User: What is the target, and where does the binder sit on it?

Target sequence: MIKKRYADRRDWRRITQRHYVHEQVENEVFNGHVTLLQLIEVTSPLDVRYGDEIVRIADAGYVWVQQFPIDAHHAVTSMYDAAGQLVQTYIDICLRTGLEDGRVYWEDLFLDLIALPSGQVVSRCG

Starting nanobody: QVQLQESGGGLVQAGGSLRLSCTYSGQTFYINAFGWFRQAPGKERETVATINAIDGTLQYADAVKGRFTISRDNAKDTVYLEMNSLKPEDTAVYYCASIQSSPNDDEQANWGQGTQVTVSS

Modelled complex:
């Protein structure tokens, strides 16, 4: 099944105050959309378990930077804590990415790769 | 997808006890919590008890505090609801649910089929 998702995460009830910026970027190493979502206030932190590691990926002050390369079949979300430390890199495999009414979207194929600062790489399907 | 199957429901006299079981299988990757919920005829579904799958924190509805206990046995992939001092107002279909939150989805629930609990006076 394919699900369309939006980079601004408007449907995330956990996020009660946010700052969101979208830019189209073209330089020697990247051509596509970049979004920044600052989680100013949340109802509760979000923890995810990867084997024996527990990773907090959302809390007040966290920042998610998302990259959507043009004509690619993946999107990358780099998640930073309130101190600016990378806590997780999340890679979605997509049917397509683009703009819809000014909103950056991707069509999620439910195949994901996760890279952790410890060096652990996790793949998930479904 | 997580599949959930409840068991242990039935008919019991007021003041009695039952233990409900919820066996889970499949993809447990993004599970943040399990919960027991109940729905009486003509009423909205309500939370009974939850267990945080990350840190083990327990929460209970006021109506069941001191009488019900939620627990989890990871070796058996099972969540339990031990119900003591049962009252007729506890009569309902009880549902097990998992609560999943991922990098892509805020809180999503998966539900079992439900098991009937009937408490006679």
């Amino acid at each position: 099944m394919i699900k369309k998702r939006y980079a601004d995460r408007r449907d995330w009830r956990r996020i009660t105050q946010r700052h969101y910026v979208h830019e189209q970027v073209e330089n020697e190493v990247f051509n596509g959309h970049v979004t920044l979502l600052q989680l100013i206030e949340v109802t509760s932190p979000l923890d995810v378990r990867y084997g024996d590691e527990i990773v907090r990926i959302a809390d007040a002050g966290y920042v998610w930077v998302q990259q959507f390369p043009i004509d690619a079949h993946h999107a990358v979300t780099s998640m930073y804590d309130a101190a600016g430390q990378l806590v997780q890199t999340y890679i979605d495999i997509c049917l397509r990415t683009g703009l819809e009414d000014g909103r950056v979207y991707w069509e999620d194929l439910f195949l994901d790769l996760i890279a952790l600062p410890s060096g652990q790489v996790v793949s998930r399907c479904g | 997808q997580v599949q959930l199957q409840e068991s242990g429901g039935g008919l019991v006299q007021a003041g009695g006890s039952l233990r409900l079981s919820c066996t889970y299988s499949g993809q447990t990757f993004y599970i943040n919590a399990f919960g027991w919920f109940r729905q009486a005829p003509g009423k909205e579904r309500e939370t009974v008890a939850t267990i945080n799958a990350i840190d083990g924190t327990l929460q209970y509805a006021d109506a069941v505090k001191g009488r019900f206990t939620i627990s989890r046995d990871n070796a058996k992939d099972t969540v339990y609801l031990e119900m003591n001092s049962l009252k007729p107002e506890d009569t309902a279909v009880y549902y097990c649910a998992s609560i999943q939150s991922s990098p892509n989805d805020d809180e999503q629930a998966n539900w079992g089929q439900g098991t009937q609990v009937t408490v006679s006076s």

Advisor: It is a DUF402 domain-containing protein from Exiguobacterium, possibly just one domain. The site is mostly strands, mixing arginines and aspartates with hydrophobic side chains. The nanobody's CDR1 and CDR2 lie near target Asp47 to Tyr50, while CDR3 reaches target Arg5, Arg14 and Tyr90. Numbering runs sequentially along each chain, not by an antibody scheme. All structures and binding outcomes here are computed, not measured.

User: Is the binder with Phe29→Asp + Ser101→Pro + Glu107→Arg a predicted improvement?

Advisor: Yes, a predicted improvement, and it becomes the best design so far. In CDR1, Phe29 lies against target Tyr50 and Arg124, whereas Asp29 hydrogen-bonds through its backbone to target Arg49 and Gly51. In CDR3, Pro101 keeps serine's contact with target Leu46 and trades a hydrogen bond to target Arg14 for a backbone bond to target Arg124. Arg107 gives up the salt bridge to target Arg14. The pose shifts too, so no single substitution earns the credit.

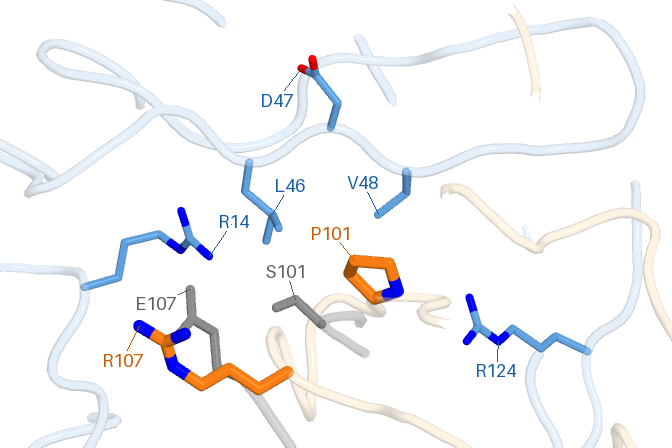
Ser101→Pro and Glu107→Arg near target Arg14, Leu46 and Arg124, with old side chains gray, new ones orange and target residues blue. The close-ups each come from a single predicted structure, whose polar contacts are dashed; only those that persist from model to model count as bonds in the text.

User: Say we add Thr28→Val + Ala53→Pro + Pro103→Tyr. Predicted gain, loss or no real change?

Advisor: A large predicted loss, with no reliable placement of the binder. Binder Thr28 and Ala53 only graze target Arg49, but Pro103 nestles against target Ile57, Trp64, Met79 and Tyr90. Tyrosine may be too bulky there, though proline at 53 could also distort CDR2.

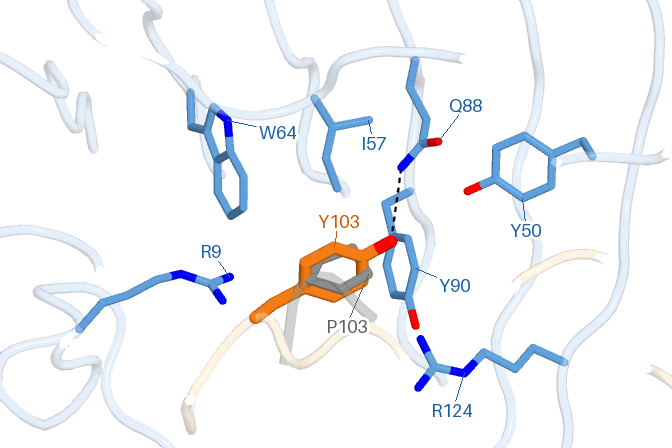
Pro103→Tyr with target Ile57, Trp64 and Tyr90.

User: Is Asp29→Ser + Ala53→Pro + Asn104→Val expected to bind more strongly?

Advisor: No, it is expected to be much weaker, and its pose is uncertain. Binder Asn104, in CDR3, hydrogen-bonds to target Arg9 and Asp92, which valine's side chain cannot do. That is a plausible cost, but the other substitutions may contribute.

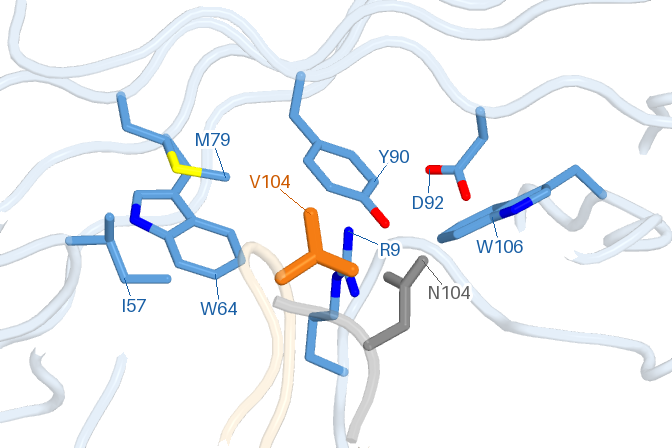
Asn104→Val with target Arg9, Tyr90 and Asp92.

User: Does Asp29→Ser + Ser102→Met impair predicted binding?

Advisor: Yes, predicted binding is badly impaired. Binder Ser29 keeps the backbone bond to target Gly51 but not to Arg49. Met102, like the serine before it, only brushes the target. The pose shifts, and binder Ile31 and Gln100 lose their backbone bonds to target Arg49 and Arg124. Perhaps the longer side chain displaces CDR3.

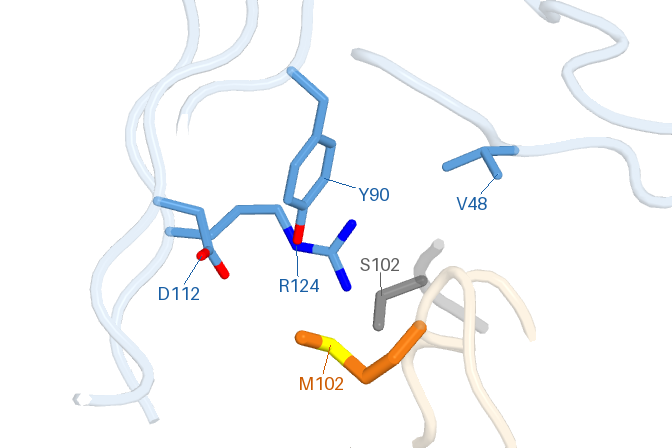
Ser102→Met with target Val48, Tyr90, Asp112 and Arg124.

User: Do the predictions show an improvement with Thr28→Ala + Pro101→Tyr + Asn104→Ile?

Advisor: No, a large predicted regression. Binder residue 28 still just skims target Arg49. Tyr101 rests on target Leu46, but it and binder Gln100 lack the backbone bonds to target Arg124. Ile104 touches target Arg5 and Tyr90 without any of asparagine's hydrogen bonds. Hydrophobic contact seems a poor replacement for these polar links.

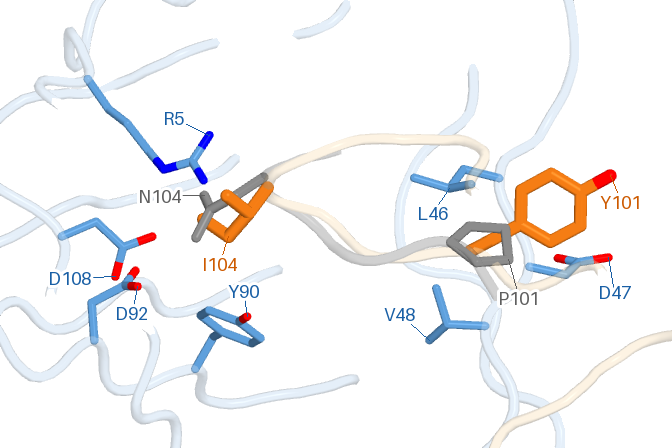
Asn104→Ile and Pro101→Tyr with target Arg5, Leu46, Tyr90 and Asp92.

User: Suppose we introduce Ile31→Glu + Gln108→Glu. Which way does the prediction go?

Advisor: A predicted loss. Binder Glu31 retains the backbone bond to target Arg49, and binder Glu108 turns a hydrogen bond with target Arg124 into a salt bridge. However, binder Pro103 loses target Trp64, and Asn104 trades target Arg9 for target Asp108 and Tyr90. That rearrangement may outweigh the new charge pairing.

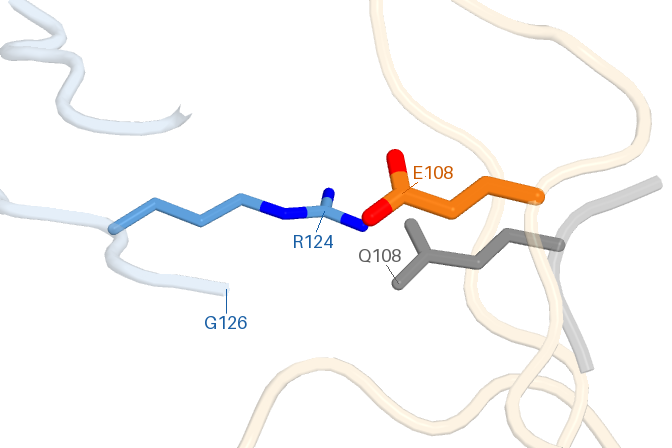
Gln108→Glu with target Arg124 and Gly126.

User: Is Asn104→Phe alone a stronger binder in the predictions?

Advisor: No, it is predicted to be far weaker, and no dependable pose emerges. This isolates binder position 104. A large nonpolar ring probably fits poorly among target Arg5, Arg9 and Asp92, and it cannot replace asparagine's side-chain hydrogen bonds.

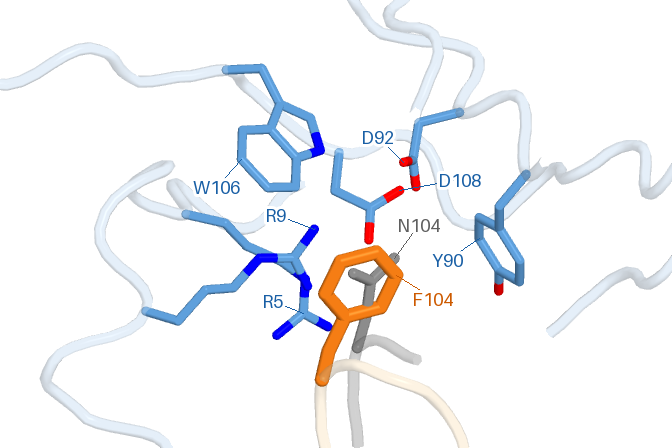
Asn104→Phe with target Arg5, Arg9, Tyr90 and Asp92.

User: Is Ala53→Leu expected to harm binding?

Advisor: No, it improves predicted binding and becomes the best design so far. Leucine, like alanine, makes only glancing contact from CDR2 with target Arg49. Nearby, binder Thr28 gains a backbone bond to that arginine, and Asp29 settles against target Gly51. The benefit may be indirect, through the positioning of CDR1.

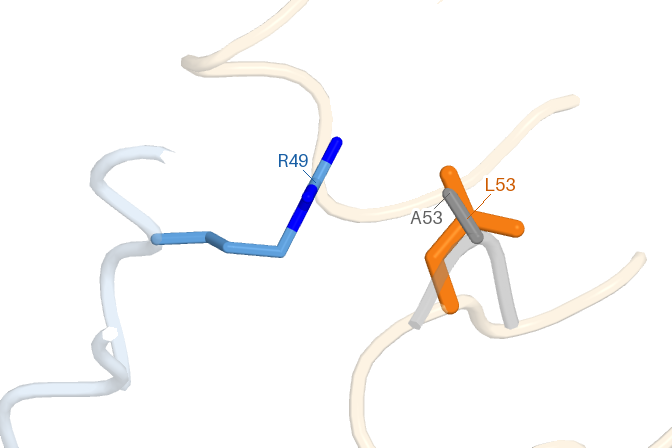
Ala53→Leu beside target Arg49.

User: Does Asp29→Ser by itself improve the prediction?

Advisor: No, predicted binding is neither better nor worse, so Asp29 stays. Serine loses some packing against target Gly51 but keeps the backbone-to-backbone bond, which needs no particular side chain. This casts suspicion on the substitutions paired with Ser29 earlier, especially Met102, although that design lacks Leu53.

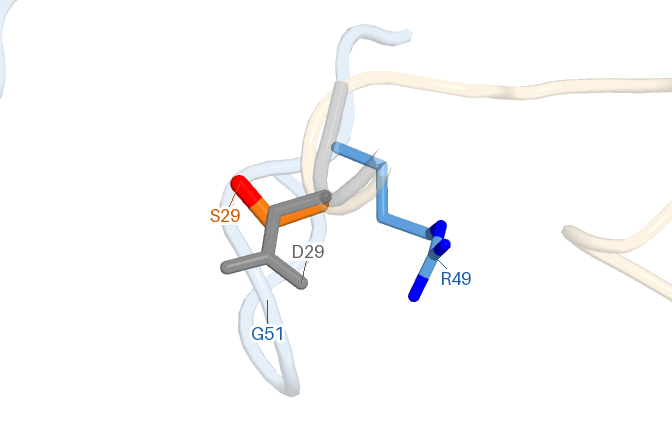
Asp29→Ser with target Arg49 and Gly51.

User: Say we make Asp29→Ser + Ile31→Thr + Pro101→Ser. What is the computed effect?

Advisor: A large computed loss. Binder Ser29 now loses its bond to target Gly51, and Thr31 loses isoleucine's backbone bond to target Arg49. Ser101 still meets target Leu46, but neither it nor binder Gln100 bonds to target Arg124. Since Ser29 alone is tolerated, Ile31, Pro101 or both may hold the loops in shape.

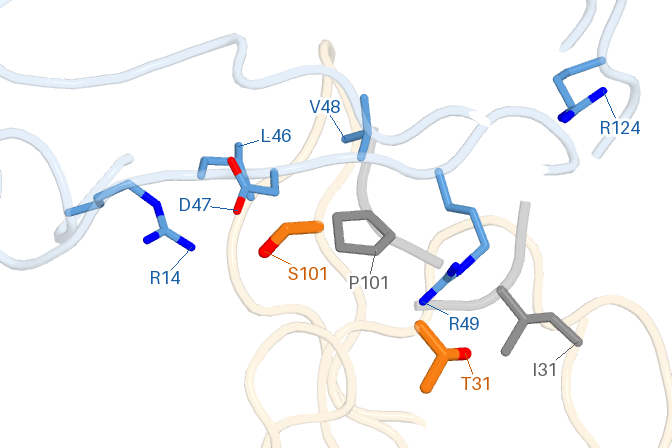
Pro101→Ser and Ile31→Thr with target Leu46, Arg49 and Arg124.

User: Is Tyr30→Leu + Asn104→Asp predicted to bind more tightly?

Advisor: Yes, it is predicted to be stronger, and it is now the best design so far. Binder Leu30 keeps tyrosine's packing against target Tyr50 and Arg124 but drops its hydrogen bond to the backbone of target Ser123, which binder Gln27 picks up. Asp104 retains asparagine's size and its contacts with target Arg5, and forms a salt bridge with target Arg9. That may offset the like charges of nearby target Asp92, Asp108 and Asp112, though neither substitution is tested alone.

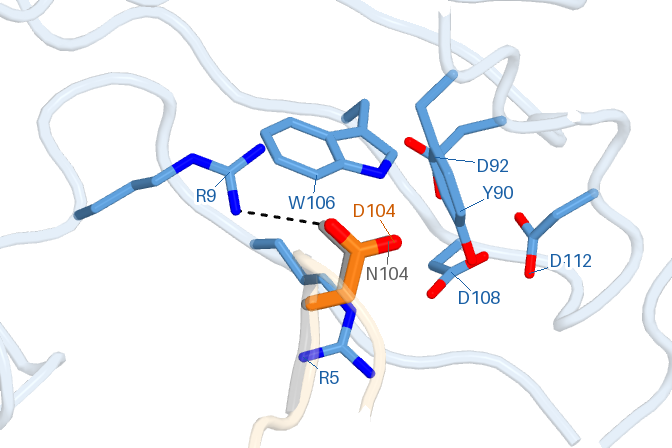
Asn104→Asp with target Arg5, Arg9, Asp92, Asp108 and Asp112.

User: Does Arg107→Lys weaken modelled binding?

Advisor: No, modelled binding is left intact, and Arg107 is retained. Neither side chain makes lasting contact with the target, and both are positive. Binder Gln27 stops packing against target Arg124, at no evident cost.

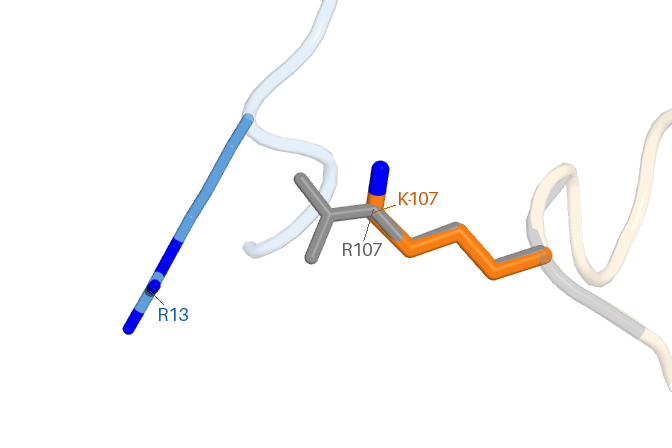
Arg107→Lys with target Arg13.

User: Would Gln27→Leu + Pro103→Asp count as a predicted improvement?

Advisor: No, a severe predicted regression, with no trustworthy pose. Leucine cannot make binder Gln27's hydrogen bonds to the backbone of target Ser123 and Cys125. Asp103 would put a charge into the hydrophobic patch around target Ile57, Trp64 and Met79. Either could be responsible.

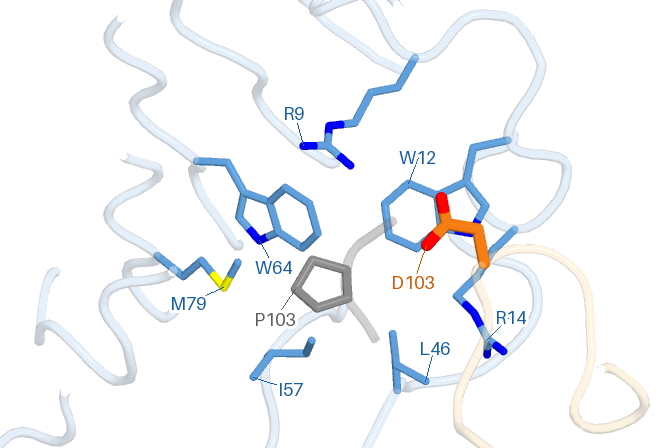
Pro103→Asp, laid onto the earlier design's pose, with target Arg9, Ile57, Trp64 and Met79.

User: If we put in Pro101→Asn, is a gain or a loss expected?

Advisor: A loss is expected. Binder Asn101 still touches target Leu46 and adds a hydrogen bond to the backbone of target Asp47. Yet the backbone bonds from binder positions 100 and 101 to target Arg124 disappear, as do the bonds from binder Thr28 and Asn32 to target Arg49. Proline's ring probably restrains CDR3 in a useful shape.

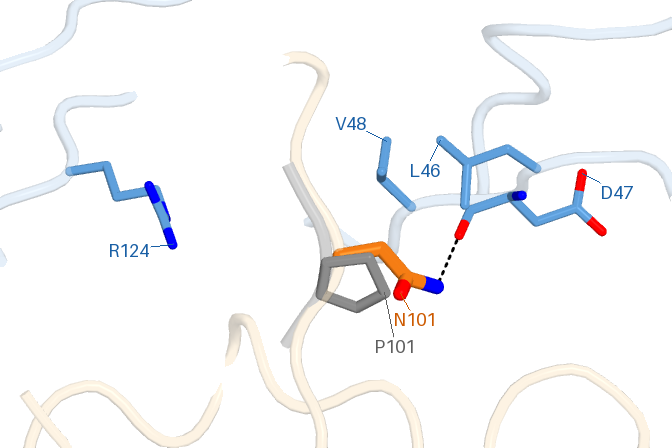
Pro101→Asn with target Leu46, Asp47 and Arg124.

User: Is Ser102→Thr a stronger binder by prediction?

Advisor: No, it is predicted to bind about as well, so Ser102 stays. Both small hydroxyl side chains lie against target Arg124. Binder Pro101 loses its backbone bond to that arginine, so this bond alone is unlikely to explain proline's value.

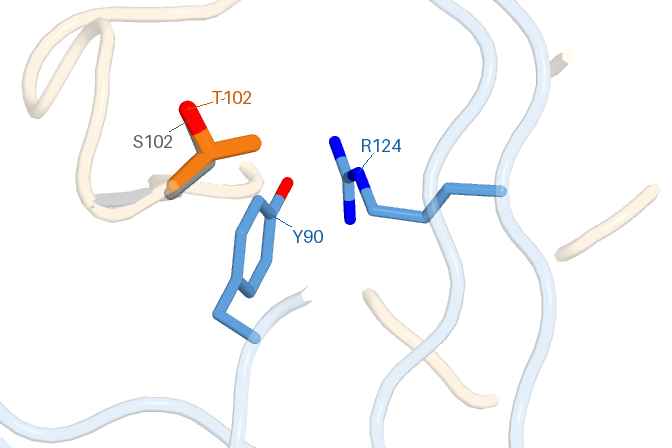
Ser102→Thr with target Tyr90 and Arg124.

User: Does Leu30→Val + Ile54→Lys + Pro103→Ile hurt predicted binding?

Advisor: Yes, predicted binding drops sharply, and the binder cannot be placed with confidence. Valine shortens the side chain facing target Tyr50 and Arg124. Lysine brings a positive charge where binder Ile54 leans on target Arg49 and the target's own Ile54. Ile103 stays hydrophobic but is branched and lacks proline's ring. Their effects cannot be separated.

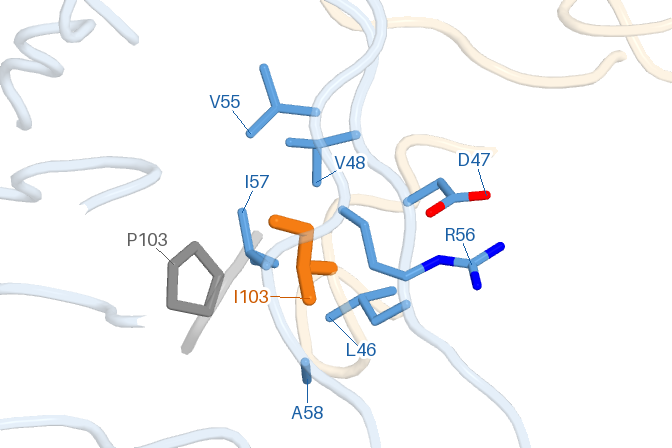
Pro103→Ile, laid onto the earlier design's pose, with target Leu46, Val48 and Ile57.

User: Is an improvement predicted for Leu30→Met + Pro103→Ala?

Advisor: No, predicted binding is about level, so neither is carried forward. Binder Met30 covers target Tyr50 and Arg124 as leucine does. Ala103 loses target Ile57 and Trp64 but keeps target Met79, Tyr90 and the backbone bond to Arg9. Binder Asp104 exchanges its salt bridge for packing on target Tyr90. Position 103 therefore seems to accept a small nonpolar residue other than proline, and that salt bridge appears dispensable here.

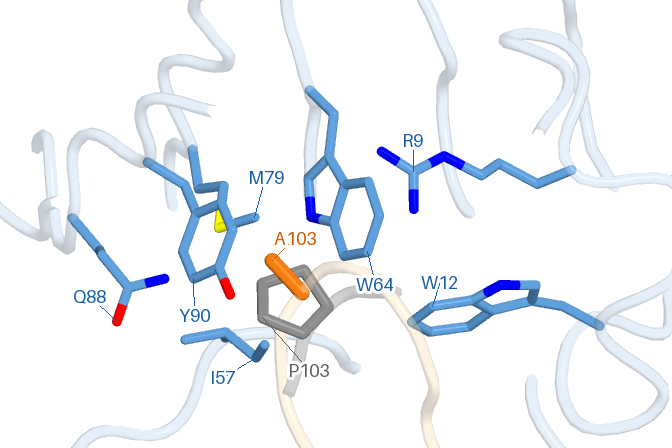
Pro103→Ala with target Ile57, Trp64, Met79 and Tyr90.

User: Say we build in Pro101→Gln + Asp104→Glu. Predicted gain, loss or no real change?

Advisor: A large predicted loss. Binder Gln101 contacts target Leu46 and Val48 but no longer bonds to target Arg124. Glu104 keeps the salt bridge to target Arg9 and escapes the nearby aspartates, yet loses the backbone bond to target Arg5. Binder Gln1 and Gln27 also let go of target Cys125. The extra length at 104 may matter, but so may losing proline.

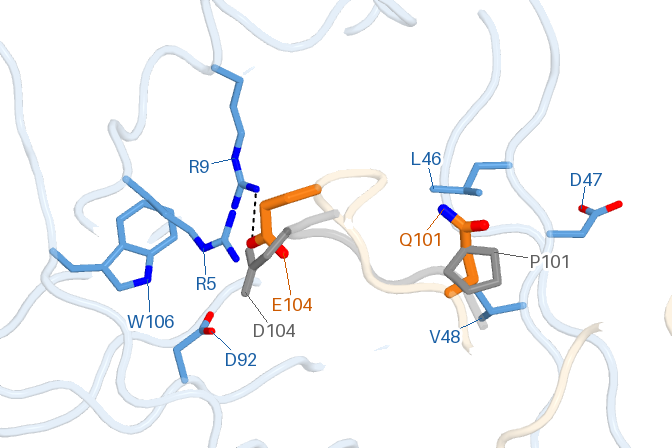
Asp104→Glu and Pro101→Gln with target Arg5, Arg9, Leu46 and Val48.

User: Which design comes out best overall?

Advisor: The one carrying Phe29→Asp + Tyr30→Leu + Ala53→Leu + Ser101→Pro + Asn104→Asp + Glu107→Arg. It is predicted to bind far better than the start, with a confidently modelled interface.

Final sequence: QVQLQESGGGLVQAGGSLRLSCTYSGQTDLINAFGWFRQAPGKERETVATINLIDGTLQYADAVKGRFTISRDNAKDTVYLEMNSLKPEDTAVYYCASIQPSPDDDRQANWGQGTQVTVSS

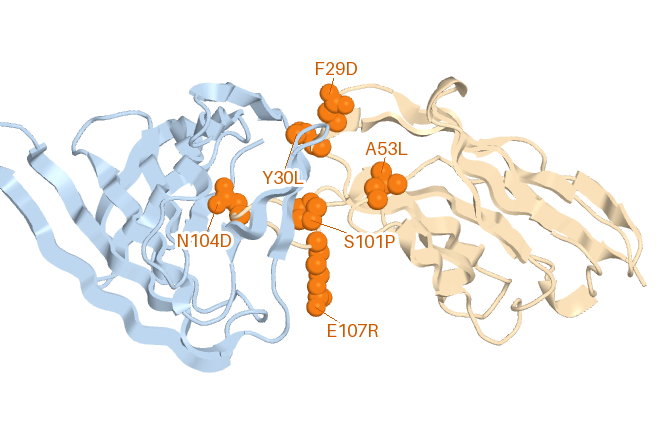
The whole final complex, with the target pale blue, the binder pale orange and side chains that differ from the start as orange spheres.

User: What does this target want from a binder?

Advisor: The predictions favor CDR1 hydrogen-bonded along target Arg49 to Gly51, largely through backbone atoms, with binder Gln27 reaching target Ser123 and Cys125. Binder position 30 suits leucine or methionine against target Tyr50 and Arg124, and Leu53 and Ile54 give nonpolar contact beside target Arg49. Position 29 accepts aspartate or serine.

In CDR3, they favor proline at 101 against target Leu46, serine or threonine at 102, and proline or alanine at 103 in the hydrophobic patch. Position 104 suits a short polar side chain, aspartate or asparagine, near target Arg5 and Arg9. Binder Asp106 pairs with target Arg14, though it is never varied, while 107 takes arginine or lysine.

The clearest things to avoid are replacing Pro101 and putting a bulky hydrophobic residue at 104. On less direct evidence, the predictions also disfavor a long side chain at 102, a large or charged one at 103, and polar replacements for Ile31.